Editing a nanobody against a Moorella S4 domain protein

A tryptophan, the only one in the chain, sat in a helix of the target, an S4 domain protein from Moorella. The binder was a nanobody, numbered here sequentially rather than by an antibody scheme. All structures, gains, losses and ties were computed, not measured.

Target: MPHPAGKDQYRTGKQPARCLKGLIMPSKNVPITTPSIRLDQFLKWAGIAATGGQAKAMIAGGLVRVNGQTEKRRSHPIGPGDEVEVKGDSYKLTAAPVD

Starting nanobody: QVQLVESGGGSVQAGGSLRLSCAASGNTDYINRLGWFRQAPGKEREGVAALFRLSGSAYYADSVKGRFTVSLDNAKNTVYLQMNSLKPEDTALYYCAARRFGLDGDPFSFDGFPYWGQGTQVTVSA

The two are predicted to dock like this:
Amino acid sequence: MPHPAGKDQYRTGKQPARCLKGLIMPSKNVPITTPSIRLDQFLKWAGIAATGGQAKAMIAGGLVRVNGQTEKRRSHPIGPGDEVEVKGDSYKLTAAPVD
Amino acid sequence: QVQLVESGGGSVQAGGSLRLSCAASGNTDYINRLGWFRQAPGKEREGVAALFRLSGSAYYADSVKGRFTVSLDNAKNTVYLQMNSLKPEDTALYYCAARRFGLDGDPFSFDGFPYWGQGTQVTVSA
């Protein structure tokens, strides 16, 4: 899908509109109660994976992107402001009260 | 904090269908797991189906796979259990349960569910 500004030039910004070319979908907000969480723990936290083994397999298999880049380290830390893409969905981590 | 109200129970002949509803109200912002449990007379309570709200992932007990479907209407904060091909063995009091985000791995760990409805009876006659 074409964009009014085209898609091949970046000025100083970042932002590729490359999260799903031509289709921009809202991220699902996922509150976490700690400053960071391991990527494998996050997949379980959000219910994307039922077990640690499933989370490990998904990550090692290259099925998970963090901030637009494929991440294969299950222990990679993520926190509020980070965005995870997996199974065709996008998840934005947010900070939540611990109570 | 969170109230759960089940409805849709009733009597049906074997092979029939029912749809249970569970409306959630109150402080639901951090509820990410909704589950259906059941308890037949003289039996232990067992997990039937569980749904993760954000991912949409659903999990089922082996005894109901292929016959039951859990779903969610986010606009109404209501979870449904569609029960098809019902058998007399499905006769039970059905409970809706909910919990916040957490790291326990078992979708059916009932000890981890702090919020419960009062139950709705399902009776399947031969």

The starting design could not be placed reliably on the target, so it had no contacts to inspect. The first variant combined Tyr30→Ser in CDR1 with Ser55→Thr in CDR2. When introduced into this binder, the pair had essentially no effect on predicted binding. The pose stayed uncertain, and the starting design remained the parent sequence.

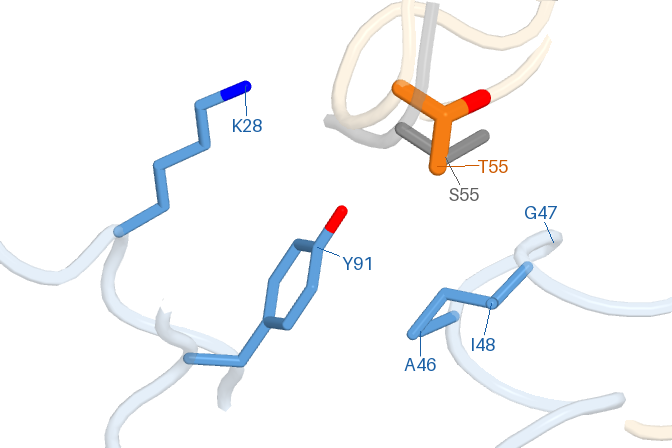
Ser55→Thr near target Ala46, Gly47 and Ile48, with the old side chain gray, the new one orange and target residues blue. In every panel, a dashed line is a polar contact in that particular model; only those that persist from model to model count as bonds in the text.

Phe52→Leu in CDR2 came with Arg100→Lys in CDR3, neither position having a known partner. The change hurt predicted binding and was dropped. With no trustworthy pose, there was no structural explanation.

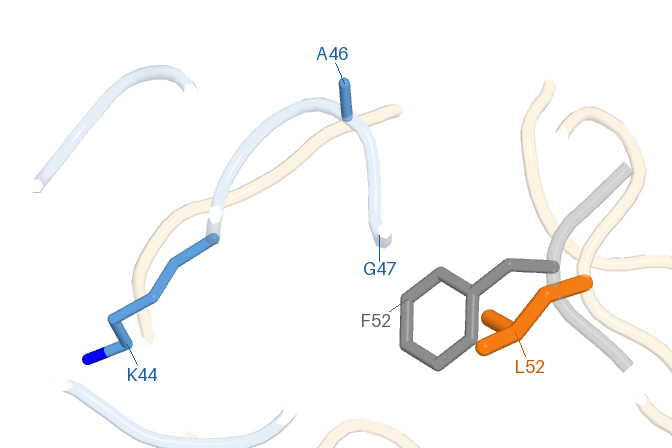
Phe52→Leu near target Lys44, Ala46 and Gly47.

Ser57→Gly removed a small CDR2 side chain. Carrying it, the modelled complex appeared less stable than the parent's, and serine stayed. Glycine may have loosened the loop, but the pose was still unresolved.

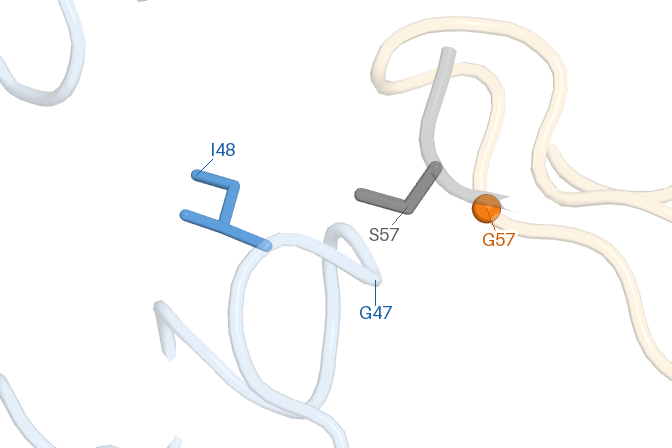
Ser57→Gly near target Gly47 and Ile48.

Pro107→Gln replaced a CDR3 proline, again without known contacts. It improved predicted binding and entered the parent sequence. The nanobody now had a well-defined pose, with Gln107 against target Lys44 and Ala50 and a main-chain hydrogen bond to the Ala50 backbone. Proline lacks an amide hydrogen and restricts the chain, so replacing it probably let the loop make that pairing.

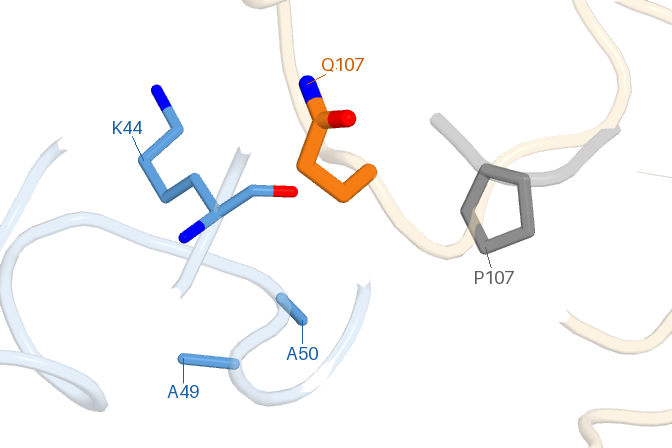
Pro107→Gln beside target Lys44, Ala49 and Ala50, with the old binder laid onto the new pose.

Tyr30→Ile and Phe101→Ser were tried together. Tyr30 had rested on target Pro31 and Ala96, and Phe101 on target Val30, Pro31 and Trp45. The change badly hurt predicted binding and was rejected. No reliable pose survived. Stripping both rings from this hydrophobic patch was the likely cause, though their shares could not be separated.

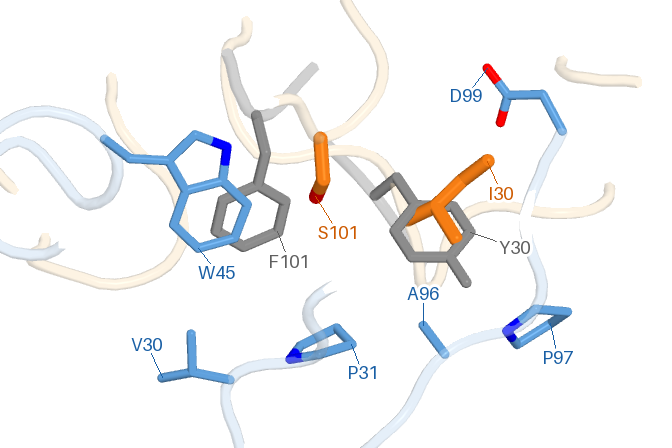
Phe101→Ser and Tyr30→Ile around target Val30, Pro31, Trp45 and Ala96.

Leu54→Glu altered a CDR2 residue that lay against target Val30 and hydrogen-bonded through its backbone to target Lys28. The modelled complex appeared far less stable, and the edit was discarded. The pose became uncertain, plausibly because burying a carboxylate among nonpolar groups costs more than a nearby lysine can repay.

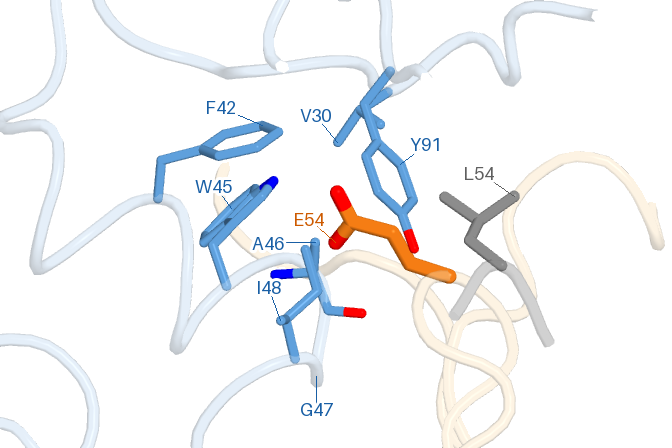
Leu54→Glu near target Val30, Ala46 and Tyr91, with the variant laid onto the earlier pose.

Arg100→Val removed the side chain that formed a salt bridge with Asp99, the target's last residue. It severely impaired predicted binding, so arginine stayed. The nanobody lost its defined placement. The missing charge pair may have mattered, or a β-branched residue may have reshaped CDR3.

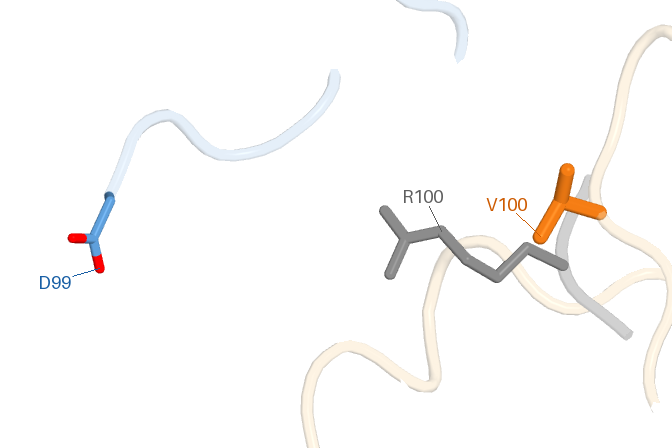
Arg100→Val beside target Asp99.

Gly102→Tyr put a ring where CDR3 had only grazed target Lys44 and Trp45. The change hurt predicted binding greatly and was dropped. No dependable pose remained, suggesting that the loop ran too close to the helix for a ring or needed glycine's backbone freedom.

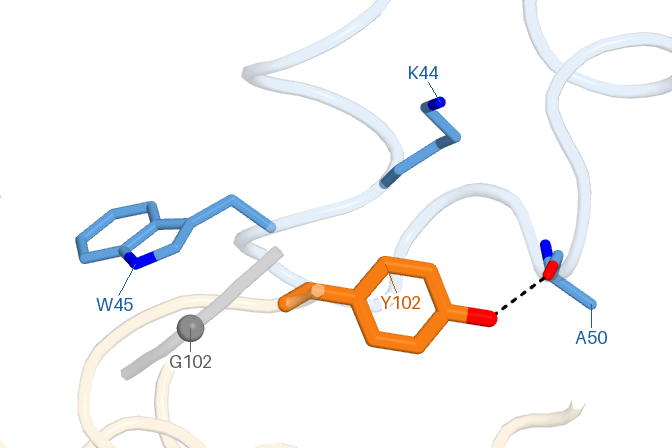
Gly102→Tyr near target Lys44, Trp45 and Ala50.

Gly105→Pro was paired with Phe108→Gln, both in CDR3. Gly105 had brushed target Lys44 and Ala50, while Phe108 sat against Ala50. Carrying both, the modelled complex appeared much less stable, and neither was kept. The pose was lost; a stiffened turn or a polar group on the alanine could each have been responsible.

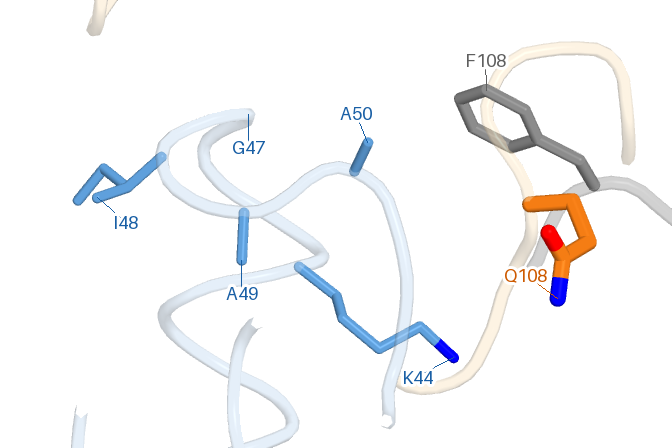
Phe108→Gln near target Ile48, Ala49 and Ala50.

Phe108→Leu tested that same contact with target Ala50 on its own. It impaired predicted binding, and phenylalanine stayed. Leucine hardly reached the alanine, and binder Leu103 lost its backbone hydrogen bond to target Lys44. The broad ring apparently both covered the alanine and helped seat the loop.

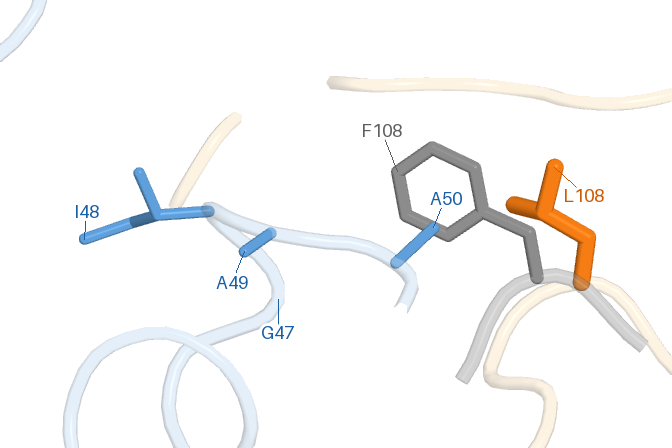
Phe108→Leu near target Gly47, Ala49 and Ala50.

Leu54→Ile moved the branch point of the residue touching target Lys28 and Val30. The change helped predicted binding and joined the parent sequence. Ile54 kept the backbone bond to Lys28 and now packed against target Tyr91, while binder Ser55 gained a hydrogen bond to the target's Ala46 backbone. The β-branched shape presumably fitted better between the strands and the helix end.

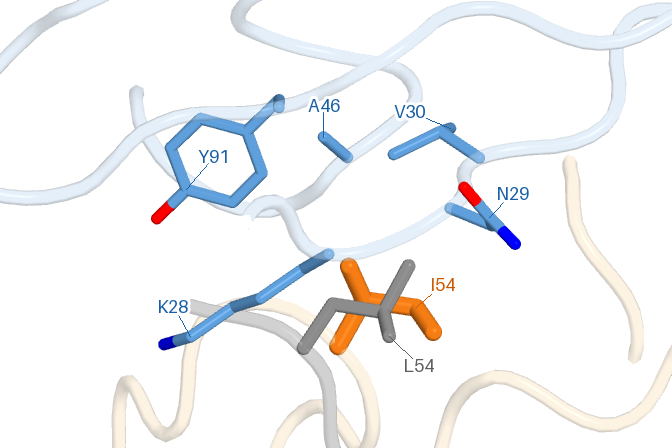
Leu54→Ile among target Lys28, Val30, Ala46 and Tyr91.

Tyr30→Trp came with the reversion Ile54→Leu. Tyr30 had lain on target Pro31 and Ala96 and hydrogen-bonded to the Pro97 backbone, while Ile54 met Lys28 and Tyr91. The modelled complex appeared less stable, and the parent sequence stood. Trp30 spread onto target Ile32, Thr33 and Trp45 but lacked the Pro97 bond; Leu54 returned to Val30, and the Ser55 bond to Ala46 disappeared. Since the reversion undid an earlier gain, tryptophan could not be judged separately.

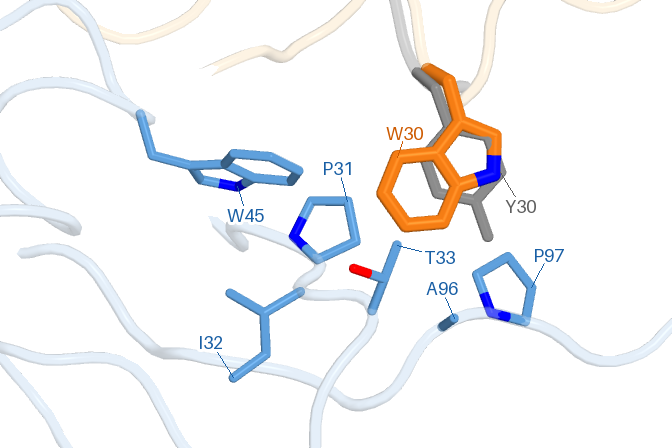
Tyr30→Trp near target Pro31, Thr33, Trp45 and Ala96, with the old binder laid onto the new pose.

Phe52→Val and Phe101→Tyr were introduced together. Phe52 had contacted target Gly47, and Phe101 target Pro31 and Trp45. The pair improved predicted binding, and both were carried forward. Val52 still met Gly47, while Tyr101 also covered target Val30 and Ala46. Binder Tyr30 reached target Thr33, and Ile54 packed on Lys28. Binder Asn32 shifted its hydrogen bond from the backbone of Trp45 to that of Ala46, and Ser55 let go of the Ala46 and Gly47 backbones. The interface seemed to have resettled around the helix end, though neither edit could be credited alone.

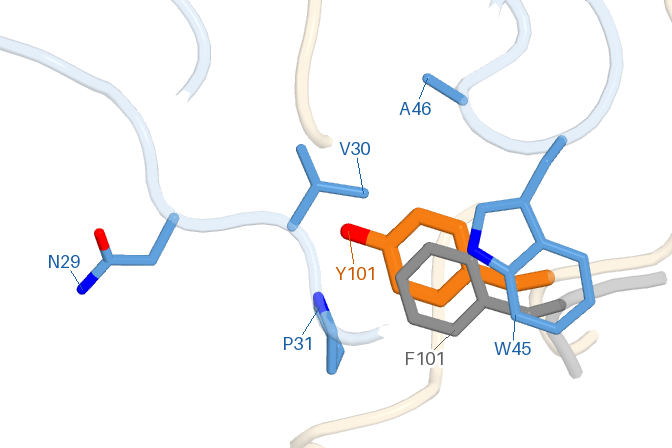
Phe101→Tyr among target Val30, Pro31, Trp45 and Ala46.

Arg99→Lys in CDR3 accompanied Phe108→Arg. Arg99 had no consistent target contact, whereas Phe108 lay on Ala50. The change hurt predicted binding severely and was rejected. Lys99 found no partner, Arg108 still touched Ala50, and binder Tyr30 slipped off target Thr33. A flexible, charged chain was plausibly a poor cover for an alanine, although this pairing could not establish that.

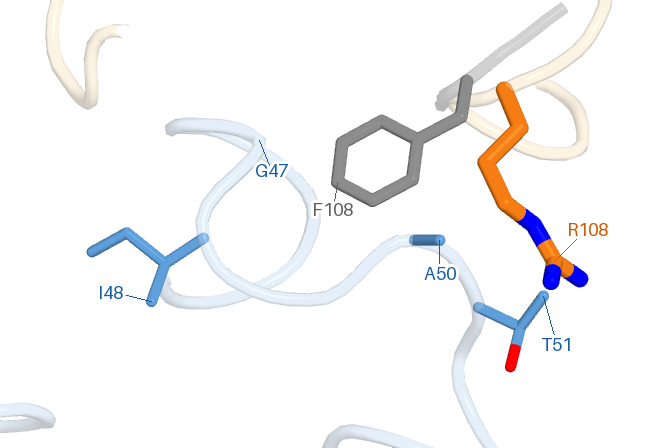
Phe108→Arg near target Gly47, Ala50 and Thr51.

Ile54→Leu and Tyr101→Phe restored the original residues. Ile54 had been packing on target Lys28, Val30, Ala46 and Tyr91, and Tyr101 on Val30, Pro31, Trp45 and Ala46. The modelled complex appeared less stable, so both reversions were dropped. Leu54 missed Tyr91, while Phe101 kept tyrosine's partners. That fitted the earlier preference for isoleucine but left the value of the hydroxyl open.

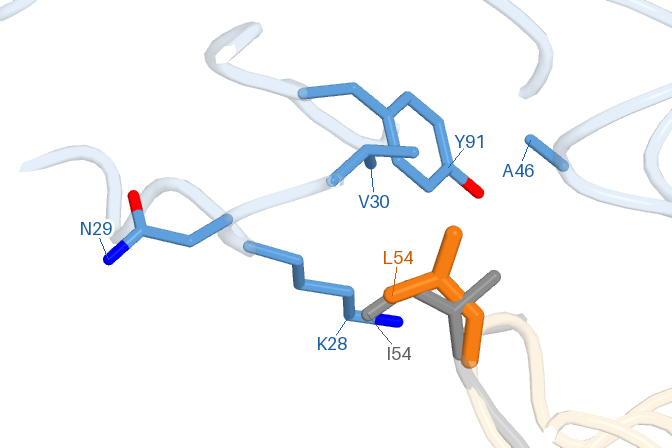
Ile54→Leu among target Lys28, Val30, Ala46 and Tyr91.

Thr28→Ile in CDR1 was combined with Arg99→Lys; neither binder residue had engaged the target steadily. The pair left predicted binding about the same and was not adopted. The replacements made no lasting contact either. This tolerance pointed to Arg108 as the likelier source of the earlier loss involving Lys99.

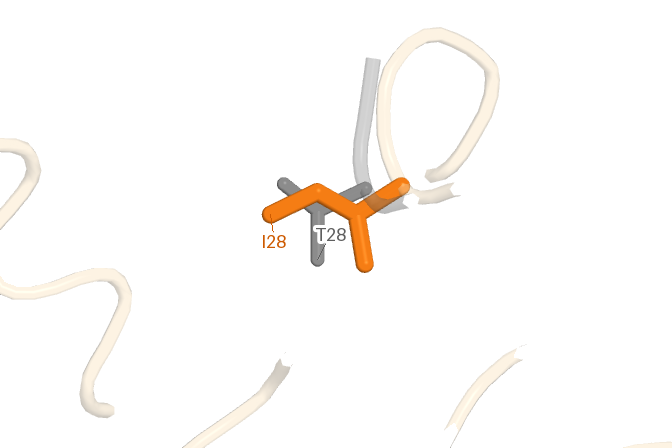
Thr28→Ile, with no target residue close enough to be drawn.

Ile54→Leu was next paired with Phe108→Arg, changing both the residue between target Lys28, Val30, Ala46 and Tyr91 and the ring on Ala50. The change hurt predicted binding greatly, and the parent sequence was retained. Both replacements kept all their partners, including Tyr91, so contacts did not explain the loss. Arg108 was, however, common to this and the earlier steep drop with Lys99.

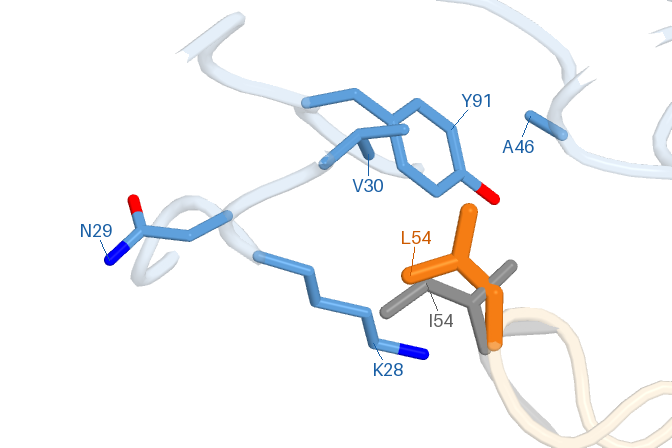
Ile54→Leu near target Lys28, Val30 and Tyr91, with the old binder laid onto the new pose.

Arg33→Leu in CDR1 came with Ile54→Ser. Arg33 had just skimmed target Gly47, while Ile54 occupied the patch around Val30 and Tyr91. The modelled complex appeared far less stable, and both edits were discarded. No reliable pose remained. Serine was probably too small and polar for that patch, though Leu33 may have contributed.

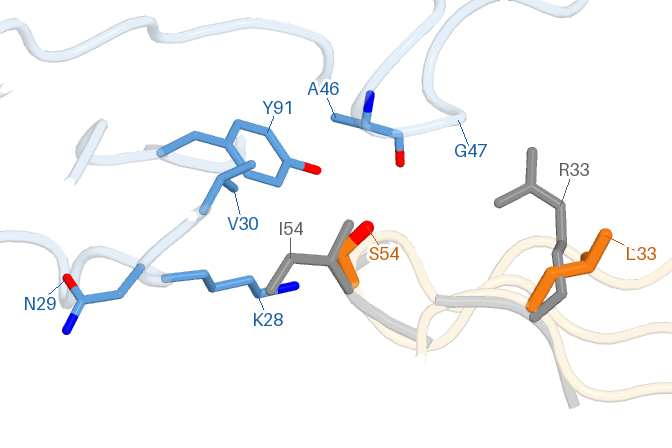
Ile54→Ser and Arg33→Leu near target Val30, Ala46, Gly47 and Tyr91, with the variant laid onto the earlier pose.

The best design overall carried Phe52→Val, Leu54→Ile, Phe101→Tyr and Pro107→Gln. Its predicted binding was far better than that of the start, and its interface was modelled with confidence.

Final nanobody: QVQLVESGGGSVQAGGSLRLSCAASGNTDYINRLGWFRQAPGKEREGVAALVRISGSAYYADSVKGRFTVSLDNAKNTVYLQMNSLKPEDTALYYCAARRYGLDGDQFSFDGFPYWGQGTQVTVSA

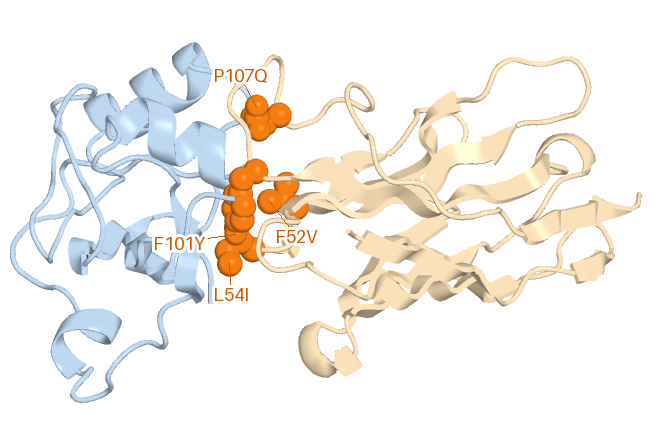
The final complex, with the target pale blue, the binder pale orange and side chains that differ from the start as orange spheres.

Taken together, the predictions favored hydrophobic cover for the target's strands and helix end, edged by hydrogen bonds involving the backbone. They favored rings at binder positions 30 and 101, flanking target Pro31, with the latter reaching Trp45, and isoleucine at 54 against Val30, Ala46 and Tyr91. Valine sufficed at 52 over target Gly47, and binder Asn32 bonded to the Ala46 backbone.

In CDR3 they favored Leu103 along target Gln41, Lys44 and Trp45, with Leu103 and Gly105 bonding through their backbones to Lys44. Target Ala50 was best served by glutamine at 107 for main-chain pairing and phenylalanine at 108 for packing. The predictions also favored keeping Arg100, and argued against proline at 107, a bulky ring at 102, charged or small polar residues at 54, and leucine or, probably, arginine at 108.